# Mutations in a minibinder for the ribonuclease P protein component

The target was the ribonuclease P protein component from Actinomycetota.

Target sequence: MVRCGRADSERVDRSVQTAARAKPARPEAGAASGALIVQRRNRLSRSRDFDAVYRQGRSTSTRFLVLYWFERGDDPGEPRLGLAVPRAAGNAVVRNRIKRQLREVWRARLEKLPGDRDYVLIVRPGLPEAVASNGFEWLEERVDEVLTKAAA

Starting binder sequence: QKWDFEFVNADPLERSRRVARYGLRNARQVLREGSDGSFSPERREVYEIMLDFFEDLRDRLRRQ

A model of the two together, with the target as the first chain:
């Protein structure tokens, strides 16, 4: 069961309908070429692909982490991760250490995650201090906590 | 620059731009929909953090 996500995640449902009402960027194509509405399969595919990707953006949070993810509209691959650490979280030594630790935790879990998604993991205040006090295994638990919440 | 940001996997530039664009659009949309007071303060704070980050990422990518 992958989609138990009633947590705090929120999506813009039905944006496809709203996008379909958007003021058309191509009025002359429709009027002059009425016979060819079949038509530009590439245009329709691109429009639907874009809308589907946009509708999939979700987030969840725990005390120390925000996780944001969305499905890619392109070929599947391994999931991608961005790590965002606020500069206020510490000096460069502190920030580089937490980034290195999070990279390590993430790599160990990469094969278990859906490959068609991009993730951004955002560090909230206090995480580097808490890791220094509680250790690396505690950090692994914090990442698993937010990943489990995202799967629910 | 308010955020120290990196990709863990090697990531092509166009994917970084996609992440920034989609994240920014989504965060703005969600915050706009919650402007009628339907959000808890905690939920609003999370999306404001996301907005701040995605704006910084977009600006960084424009300089490349």

All structures and binding effects described here were computed, not measured.

## Phenylalanine in place of Arg15

In the starting binder's first helix, Arg15 lay against target Arg80 and near the equally positive Arg72. With phenylalanine there, predicted affinity rose sharply, and this design became the incumbent.

The ring packed against target Arg80, Leu81, Gly82 and Asp118, and the binder shifted, its Asp4 gaining a salt bridge to target Arg87. The mutation probably both relieved charge repulsion and filled the space against the target's sheet.

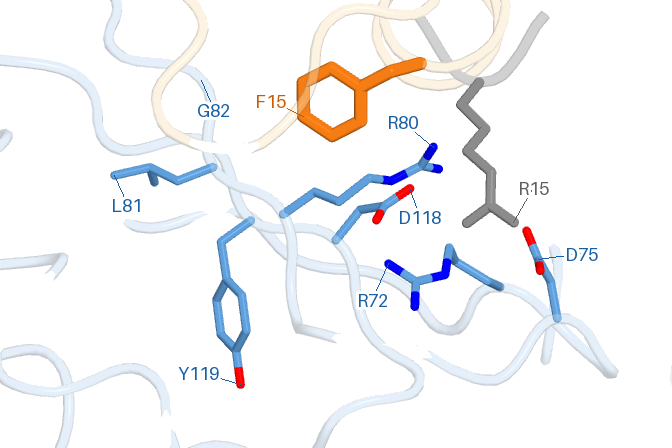
Phenylalanine (orange) in place of binder Arg15 (gray), with target residues including Arg72, Arg80, Leu81 and Asp118 in blue. Here and below, any dashes link polar atoms that lie close in one sampled model; the text counts only contacts that most of the models share.

## Glutamate in place of Ser38

Binder Ser38 sat in a loop with no lasting target contact. Glutamate left predicted affinity about the same and was not kept. It too found no steady partner, suggesting that a negative charge needs to reach the target's basic residues to be useful.

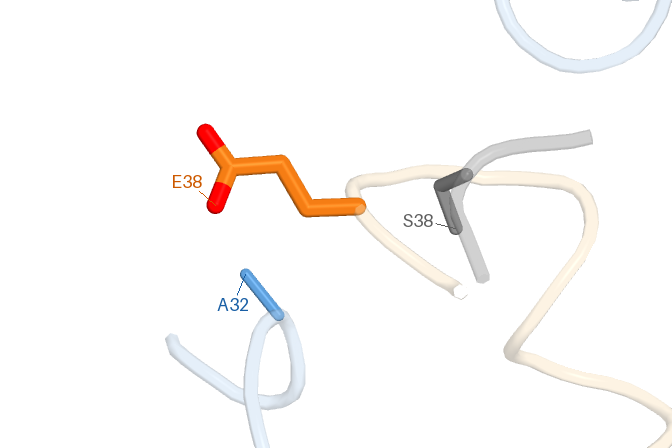
Glutamate in place of binder Ser38, with target Ala32.

## Leucine in place of Phe39

The next loop residue, binder Phe39, also lacked a steady contact with the target. The calculation favored leucine, which joined Phe15 in the incumbent. The binder's position shifted, but Leu39 made no steady contact either, so the contacts did not explain the gain.

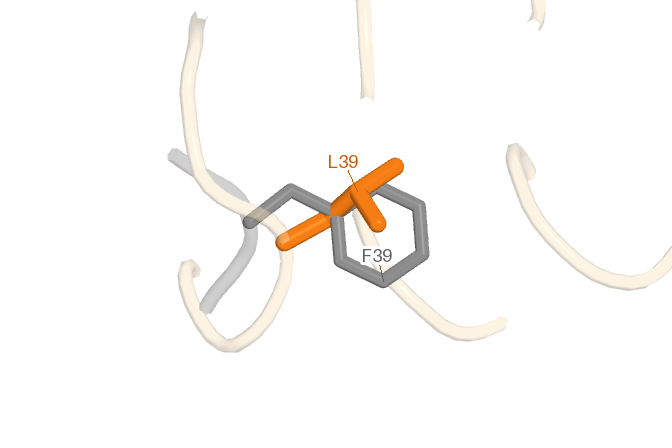
Leucine in place of binder Phe39, with no target residue near enough to draw.

## Leucine in place of Gln1

At the binder's amino terminus, Gln1 only grazed target Arg87. By the model, the leucine design was about as likely to bind, and the incumbent stood. Despite a shift in pose, leucine merely brushed the same arginine, probably too lightly for its chemistry to matter.

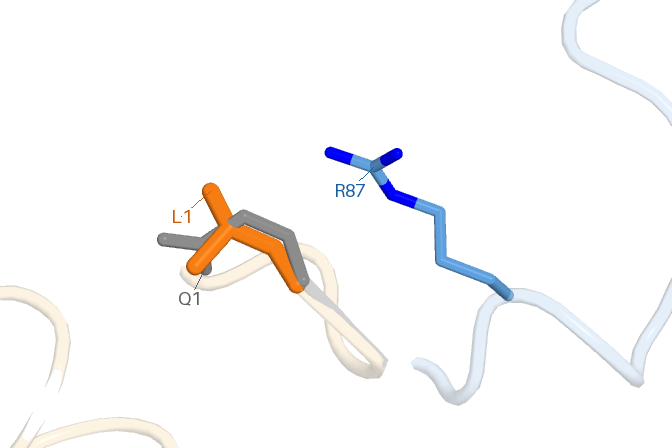
Leucine in place of binder Gln1, with target Arg87.

## Glutamate in place of Val8

Just past the binder's strand, Val8 shared a backbone hydrogen bond with target Leu81 and rested against Leu81, Arg103 and Arg107. Predicted affinity held about level with glutamate, so valine stayed.

Glu8 kept the backbone bond and the packing against target Arg103, and formed a salt bridge with Arg107. The charge pair may only have made up for the lost packing.

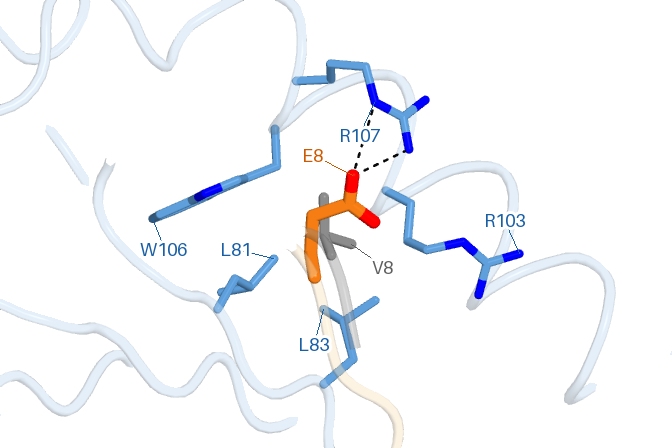
Glutamate in place of binder Val8, with target Leu81, Leu83, Arg103 and Arg107.

## Tyrosine in place of Lys2

Binder Lys2 met target Arg87 through a hydrogen bond between their backbones. The calculation had no real preference for tyrosine, and the incumbent remained. The pose moved but the bond survived, consistent with a contact that did not depend on the side chain.

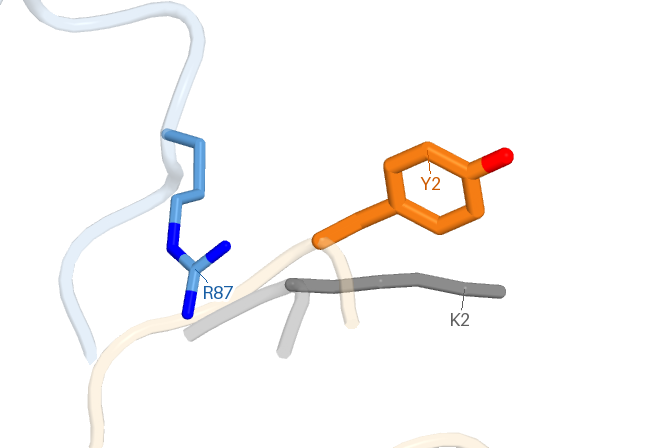
Tyrosine in place of binder Lys2, with target Arg87.

## Methionine in place of Val19

Val19, on the binder's first helix, nestled against target Phe70 and Val120. Methionine was strongly disfavored by the calculation and was dropped.

The longer side chain additionally reached target Tyr68, Asp118 and Tyr119, while binder Asn26 lost its hydrogen bond to the backbone of target Gly57. Methionine may have crowded a space that valine already filled: touching more residues need not mean fitting better.

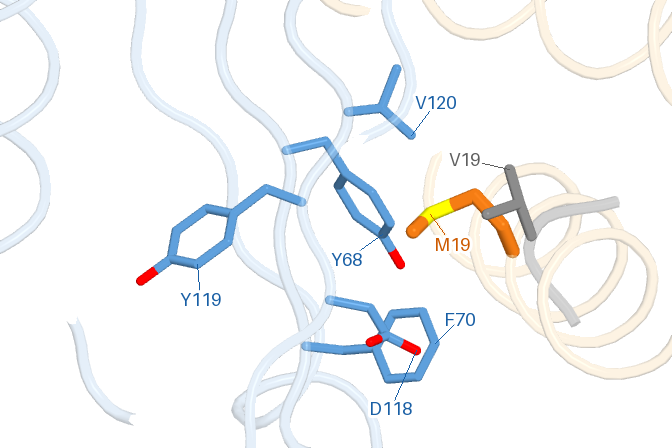
Methionine in place of binder Val19, with target Tyr68, Phe70, Asp118, Tyr119 and Val120.

## Leucine in place of Asp36

Asp36 belonged to a binder loop and had no persistent target partner. With leucine, predicted affinity was essentially unchanged, and aspartate was retained. The binder moved, but leucine still made no lasting contact, apparently finding no target surface to bury itself against.

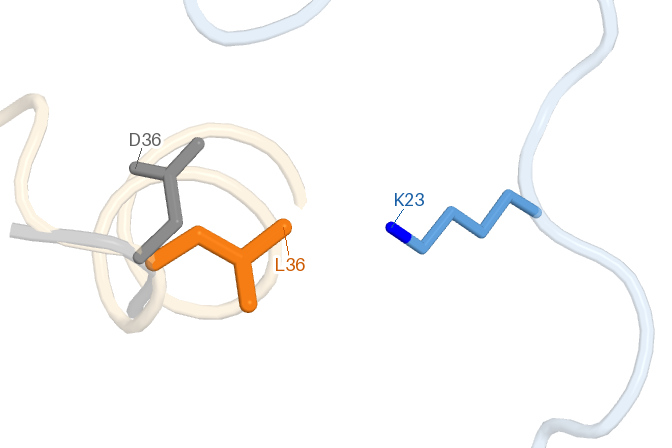
Leucine in place of binder Asp36, with target Lys23.

## Arginine in place of Asp4

On the binder's strand, Asp4 made a backbone hydrogen bond with target Val85 and salt bridges with Arg95 and Lys99. Predicted affinity fell steeply with arginine, leaving the incumbent in place.

The backbone bond persisted in a shifted pose, but the salt bridges were gone, and Arg4 lay close to target Arg87 and Arg95. Repulsion from this basic patch was the likely cause.

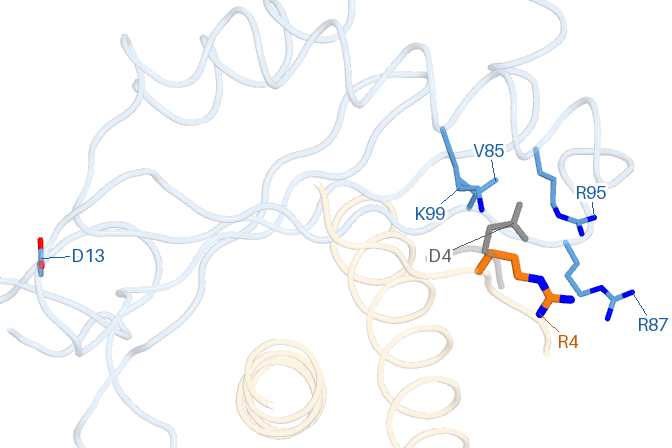
Arginine in place of binder Asp4, with target Val85, Arg87, Arg95 and Lys99.

## Leucine in place of Gly23

Gly23, in the binder's first helix, made only glancing contact with target Tyr68. The leucine design was far less likely to bind, by the model, and was set aside.

Leucine pressed against target Tyr68 and Phe70, and the binder was displaced. Although leucine generally suits a helix better than glycine, having no side chain here probably let the helix approach these rings closely.

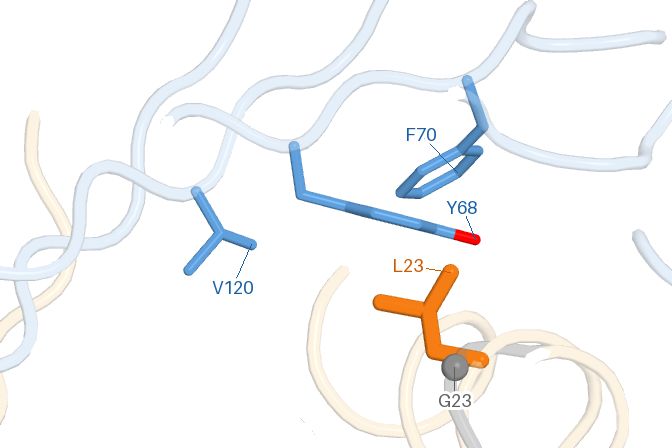
Leucine in place of binder Gly23, with target Tyr68, Phe70 and Val120.

## Histidine in place of Arg18

On the same helix, binder Arg18 leaned on target Phe70 but also came near the positive charge of Arg80. The calculation disfavored histidine, so arginine stayed.

In the altered pose, His18 still met target Phe70, and the like-charge pairing had gone. These contacts did not account for the loss, but removing an apparent repulsion was evidently no guarantee of improvement.

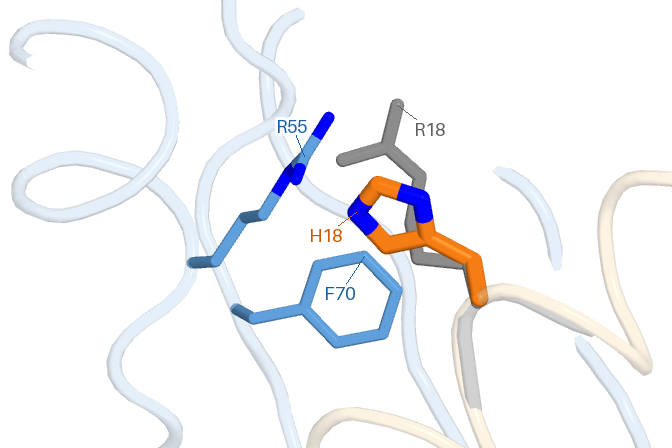
Histidine in place of binder Arg18, with target Arg55 and Phe70.

## Histidine in place of Phe5

Phe5, on the binder's strand, covered target Gly82, Leu83 and Ala84. Histidine made little difference to predicted affinity and was not carried forward.

His5 only skimmed target Leu83, Ala84 and Lys99. Meanwhile, binder Glu6, Phe7 and Phe53 gained packing against target Leu83, Gly82 and Val120, respectively, which may have compensated.

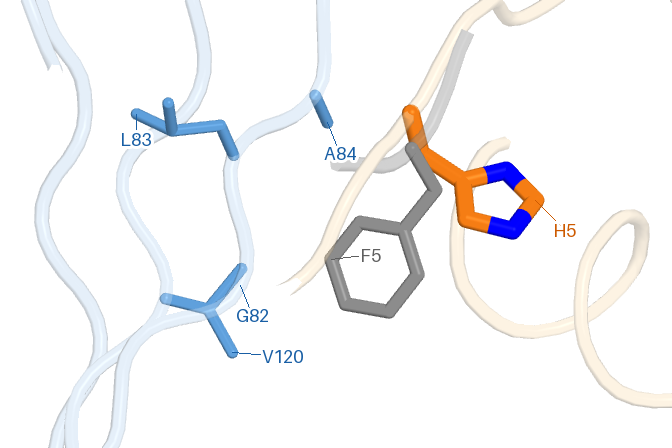
Histidine in place of binder Phe5, with target Gly82, Leu83, Ala84 and Val120.

## Alanine in place of Phe7

At the end of the binder's strand, Phe7 lightly touched target Leu81. Predicted affinity rose with alanine, and the incumbent now carried Ala7, Phe15 and Leu39.

Alanine itself only grazed target Leu81 and Gly82. The binder resettled, its Asn26 coming against target Tyr68 and its Glu6 losing a salt bridge to target Lys99. Removing a bulky, little-used ring may have allowed a better overall fit, though no single contact made that clear.

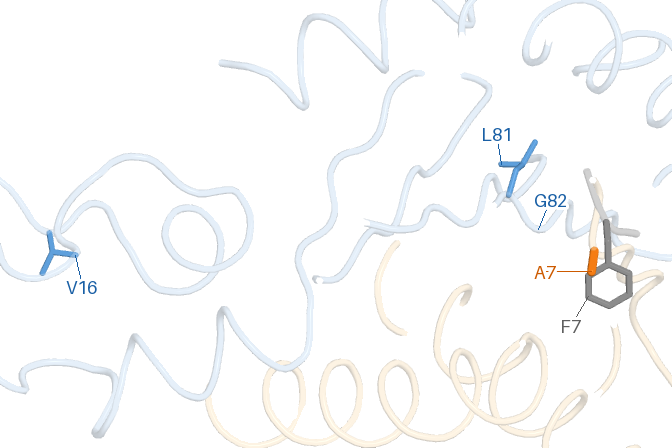
Alanine in place of binder Phe7, with target Val16, Leu81 and Gly82.

## Glycine in place of Lys2

Binder Lys2 still held its backbone hydrogen bond to target Arg87. By the model, glycine made binding neither more nor less likely, and lysine was kept. The bond remained even without a side chain. Together with the tyrosine design, this suggested that the position contributed mainly its backbone.

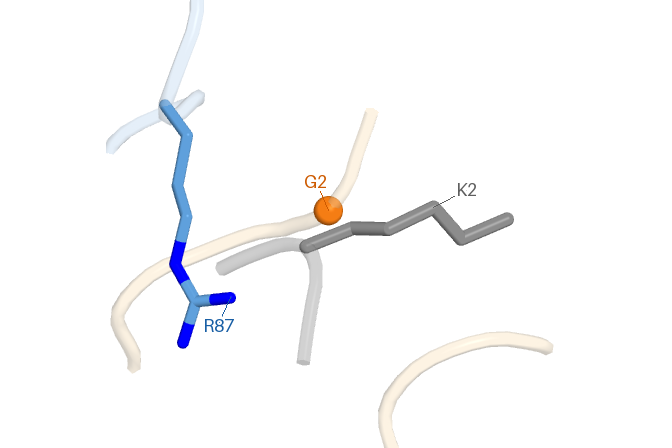
Glycine in place of binder Lys2, with target Arg87.

## Aspartate in place of Asn26

Asn26, on the binder's first helix, lay against target Gln56 and Tyr68 and hydrogen-bonded to the backbone of Gly57. The calculation rated aspartate about equal, and the incumbent held.

As the pose shifted, Asp26 formed a salt bridge with target Arg55 and a hydrogen bond with Tyr68. However, the Gly57 bond disappeared, as did the bridge from binder Asp4 to target Arg87, so gains and losses plausibly cancelled.

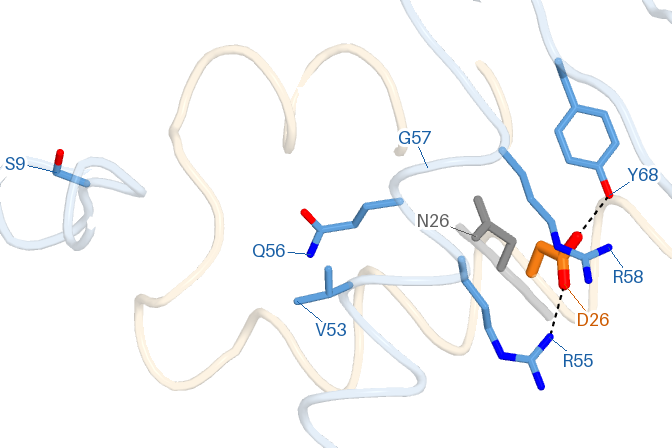
Aspartate in place of binder Asn26, with target Arg55, Gln56, Gly57 and Tyr68.

## Serine in place of Asp52

Asp52, in the binder's second helix, had no stable contact with the target. Predicted affinity hardly moved with serine, which was not adopted. Serine likewise stayed out of contact. Elsewhere, binder Glu6 gained a salt bridge to target Lys99 as binder Asp4 lost its bridge to target Arg87, perhaps an even trade.

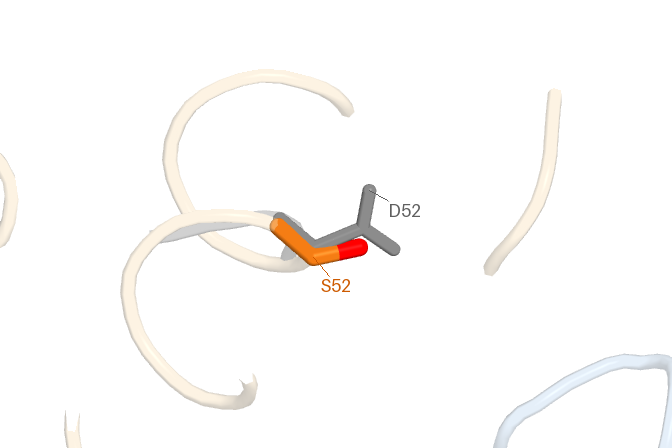
Serine in place of binder Asp52, with no target residue near enough to draw.

## Lysine in place of Gly23

In the incumbent, the backbone of binder Gly23 now hydrogen-bonded to target Tyr68. Lysine was heavily disfavored by the calculation, and glycine remained.

Lys23 packed against target Tyr68 and hydrogen-bonded to it, but the binder moved. Its Tyr22 lost contacts with target Tyr68 and Phe70, and its Asn26 lost the bond to target Gly57. Since nonpolar leucine and charged lysine both fared badly, bulk was the likeliest problem.

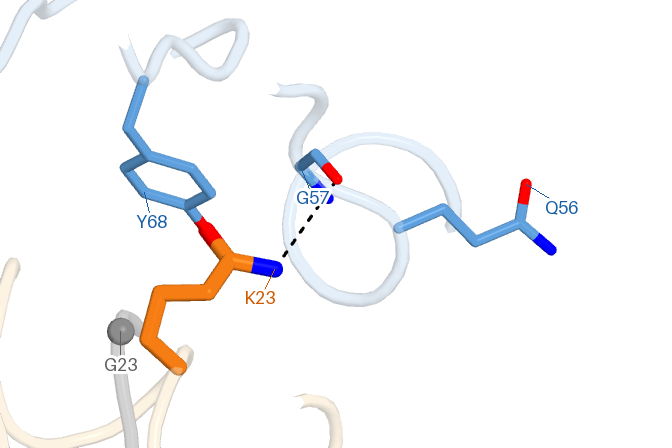
Lysine in place of binder Gly23, with target Gln56, Gly57 and Tyr68.

## Asparagine in place of Phe15

Binder Phe15 was seated against target Arg80, Leu81 and Asp118. With asparagine, predicted affinity fell, so phenylalanine was retained.

Asn15 scarcely reached target Arg80, Leu81 and Gly82, and binder Val19 lost its packing against target Phe70. Asparagine is also uncharged, so phenylalanine's earlier advantage over arginine probably involved the ring's packing as well as the removal of a charge.

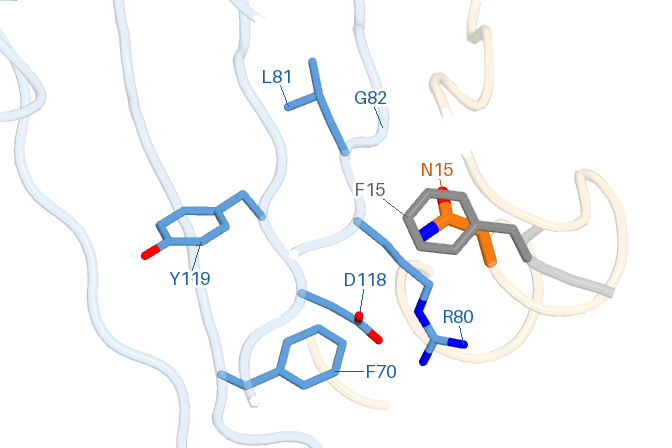
Asparagine in place of binder Phe15, with target Phe70, Arg80, Leu81, Gly82 and Asp118.

## Tyrosine in place of Asp4

Besides its backbone bond with target Val85, binder Asp4 formed salt bridges with target Arg87, Arg95 and Lys99. The tyrosine design was about as likely to bind, by the model, and aspartate stayed.

Tyr4 preserved the backbone bond and lay against target Arg87 and Arg95. Aromatic rings often pack well on arginines, which may have offset the lost salt bridges. Arginine's poor showing here therefore seemed to stem more from adding a positive charge than from removing a negative one.

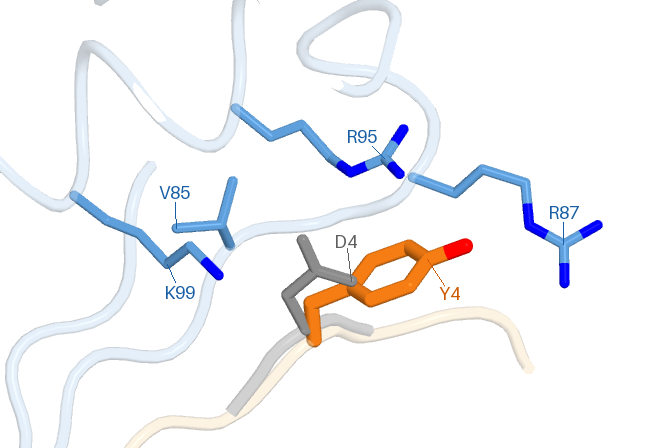
Tyrosine in place of binder Asp4, with target Val85, Arg87, Arg95 and Lys99.

## The best design and what the predictions favored

The best design carried alanine in place of Phe7, phenylalanine in place of Arg15 and leucine in place of Phe39. The calculation strongly favored it over the start, and its interface was predicted with confidence.

Final binder sequence: QKWDFEAVNADPLEFSRRVARYGLRNARQVLREGSDGSLSPERREVYEIMLDFFEDLRDRLRRQ

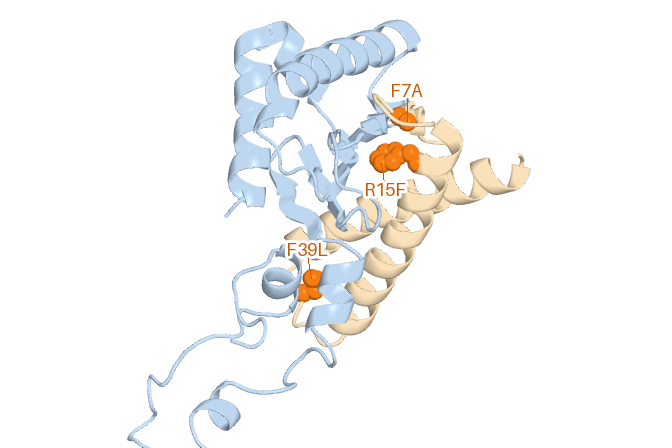
The whole final complex, with the target pale blue, the binder pale orange and the side chains that differ from the start as orange spheres.

The predictions favored a binder whose strand and flanking loops paired with the target's backbone, binder positions 2, 4, 6 and 8 bonding to target Arg87, Val85, Leu83 and Leu81. Binder Trp3 and Phe5 added packing, though histidine could stand in for Phe5. Position 2 was indifferent to the side chains tried. Position 4, facing a basic patch, accepted aspartate or tyrosine, with positive charge the thing to avoid. At position 7, small alanine was preferred to phenylalanine.

The binder's first helix was more demanding. The calculation favored an aromatic ring at position 15 against target Arg80 and Leu81, arginine over histidine at 18, compact valine at 19, and glycine at 23 beside target Tyr68. Added bulk at 19 or 23 was strongly disfavored, whereas position 26 accepted asparagine or aspartate.

On the binder's second helix, nonpolar Val46, Met50, Phe53 and Phe54 covered a target surface including Val66, Tyr68, Ala84 and Ile122, although no mutation tested them. Away from the interface, mutations generally left predicted affinity unchanged, apart from the unexplained preference for leucine at binder position 39.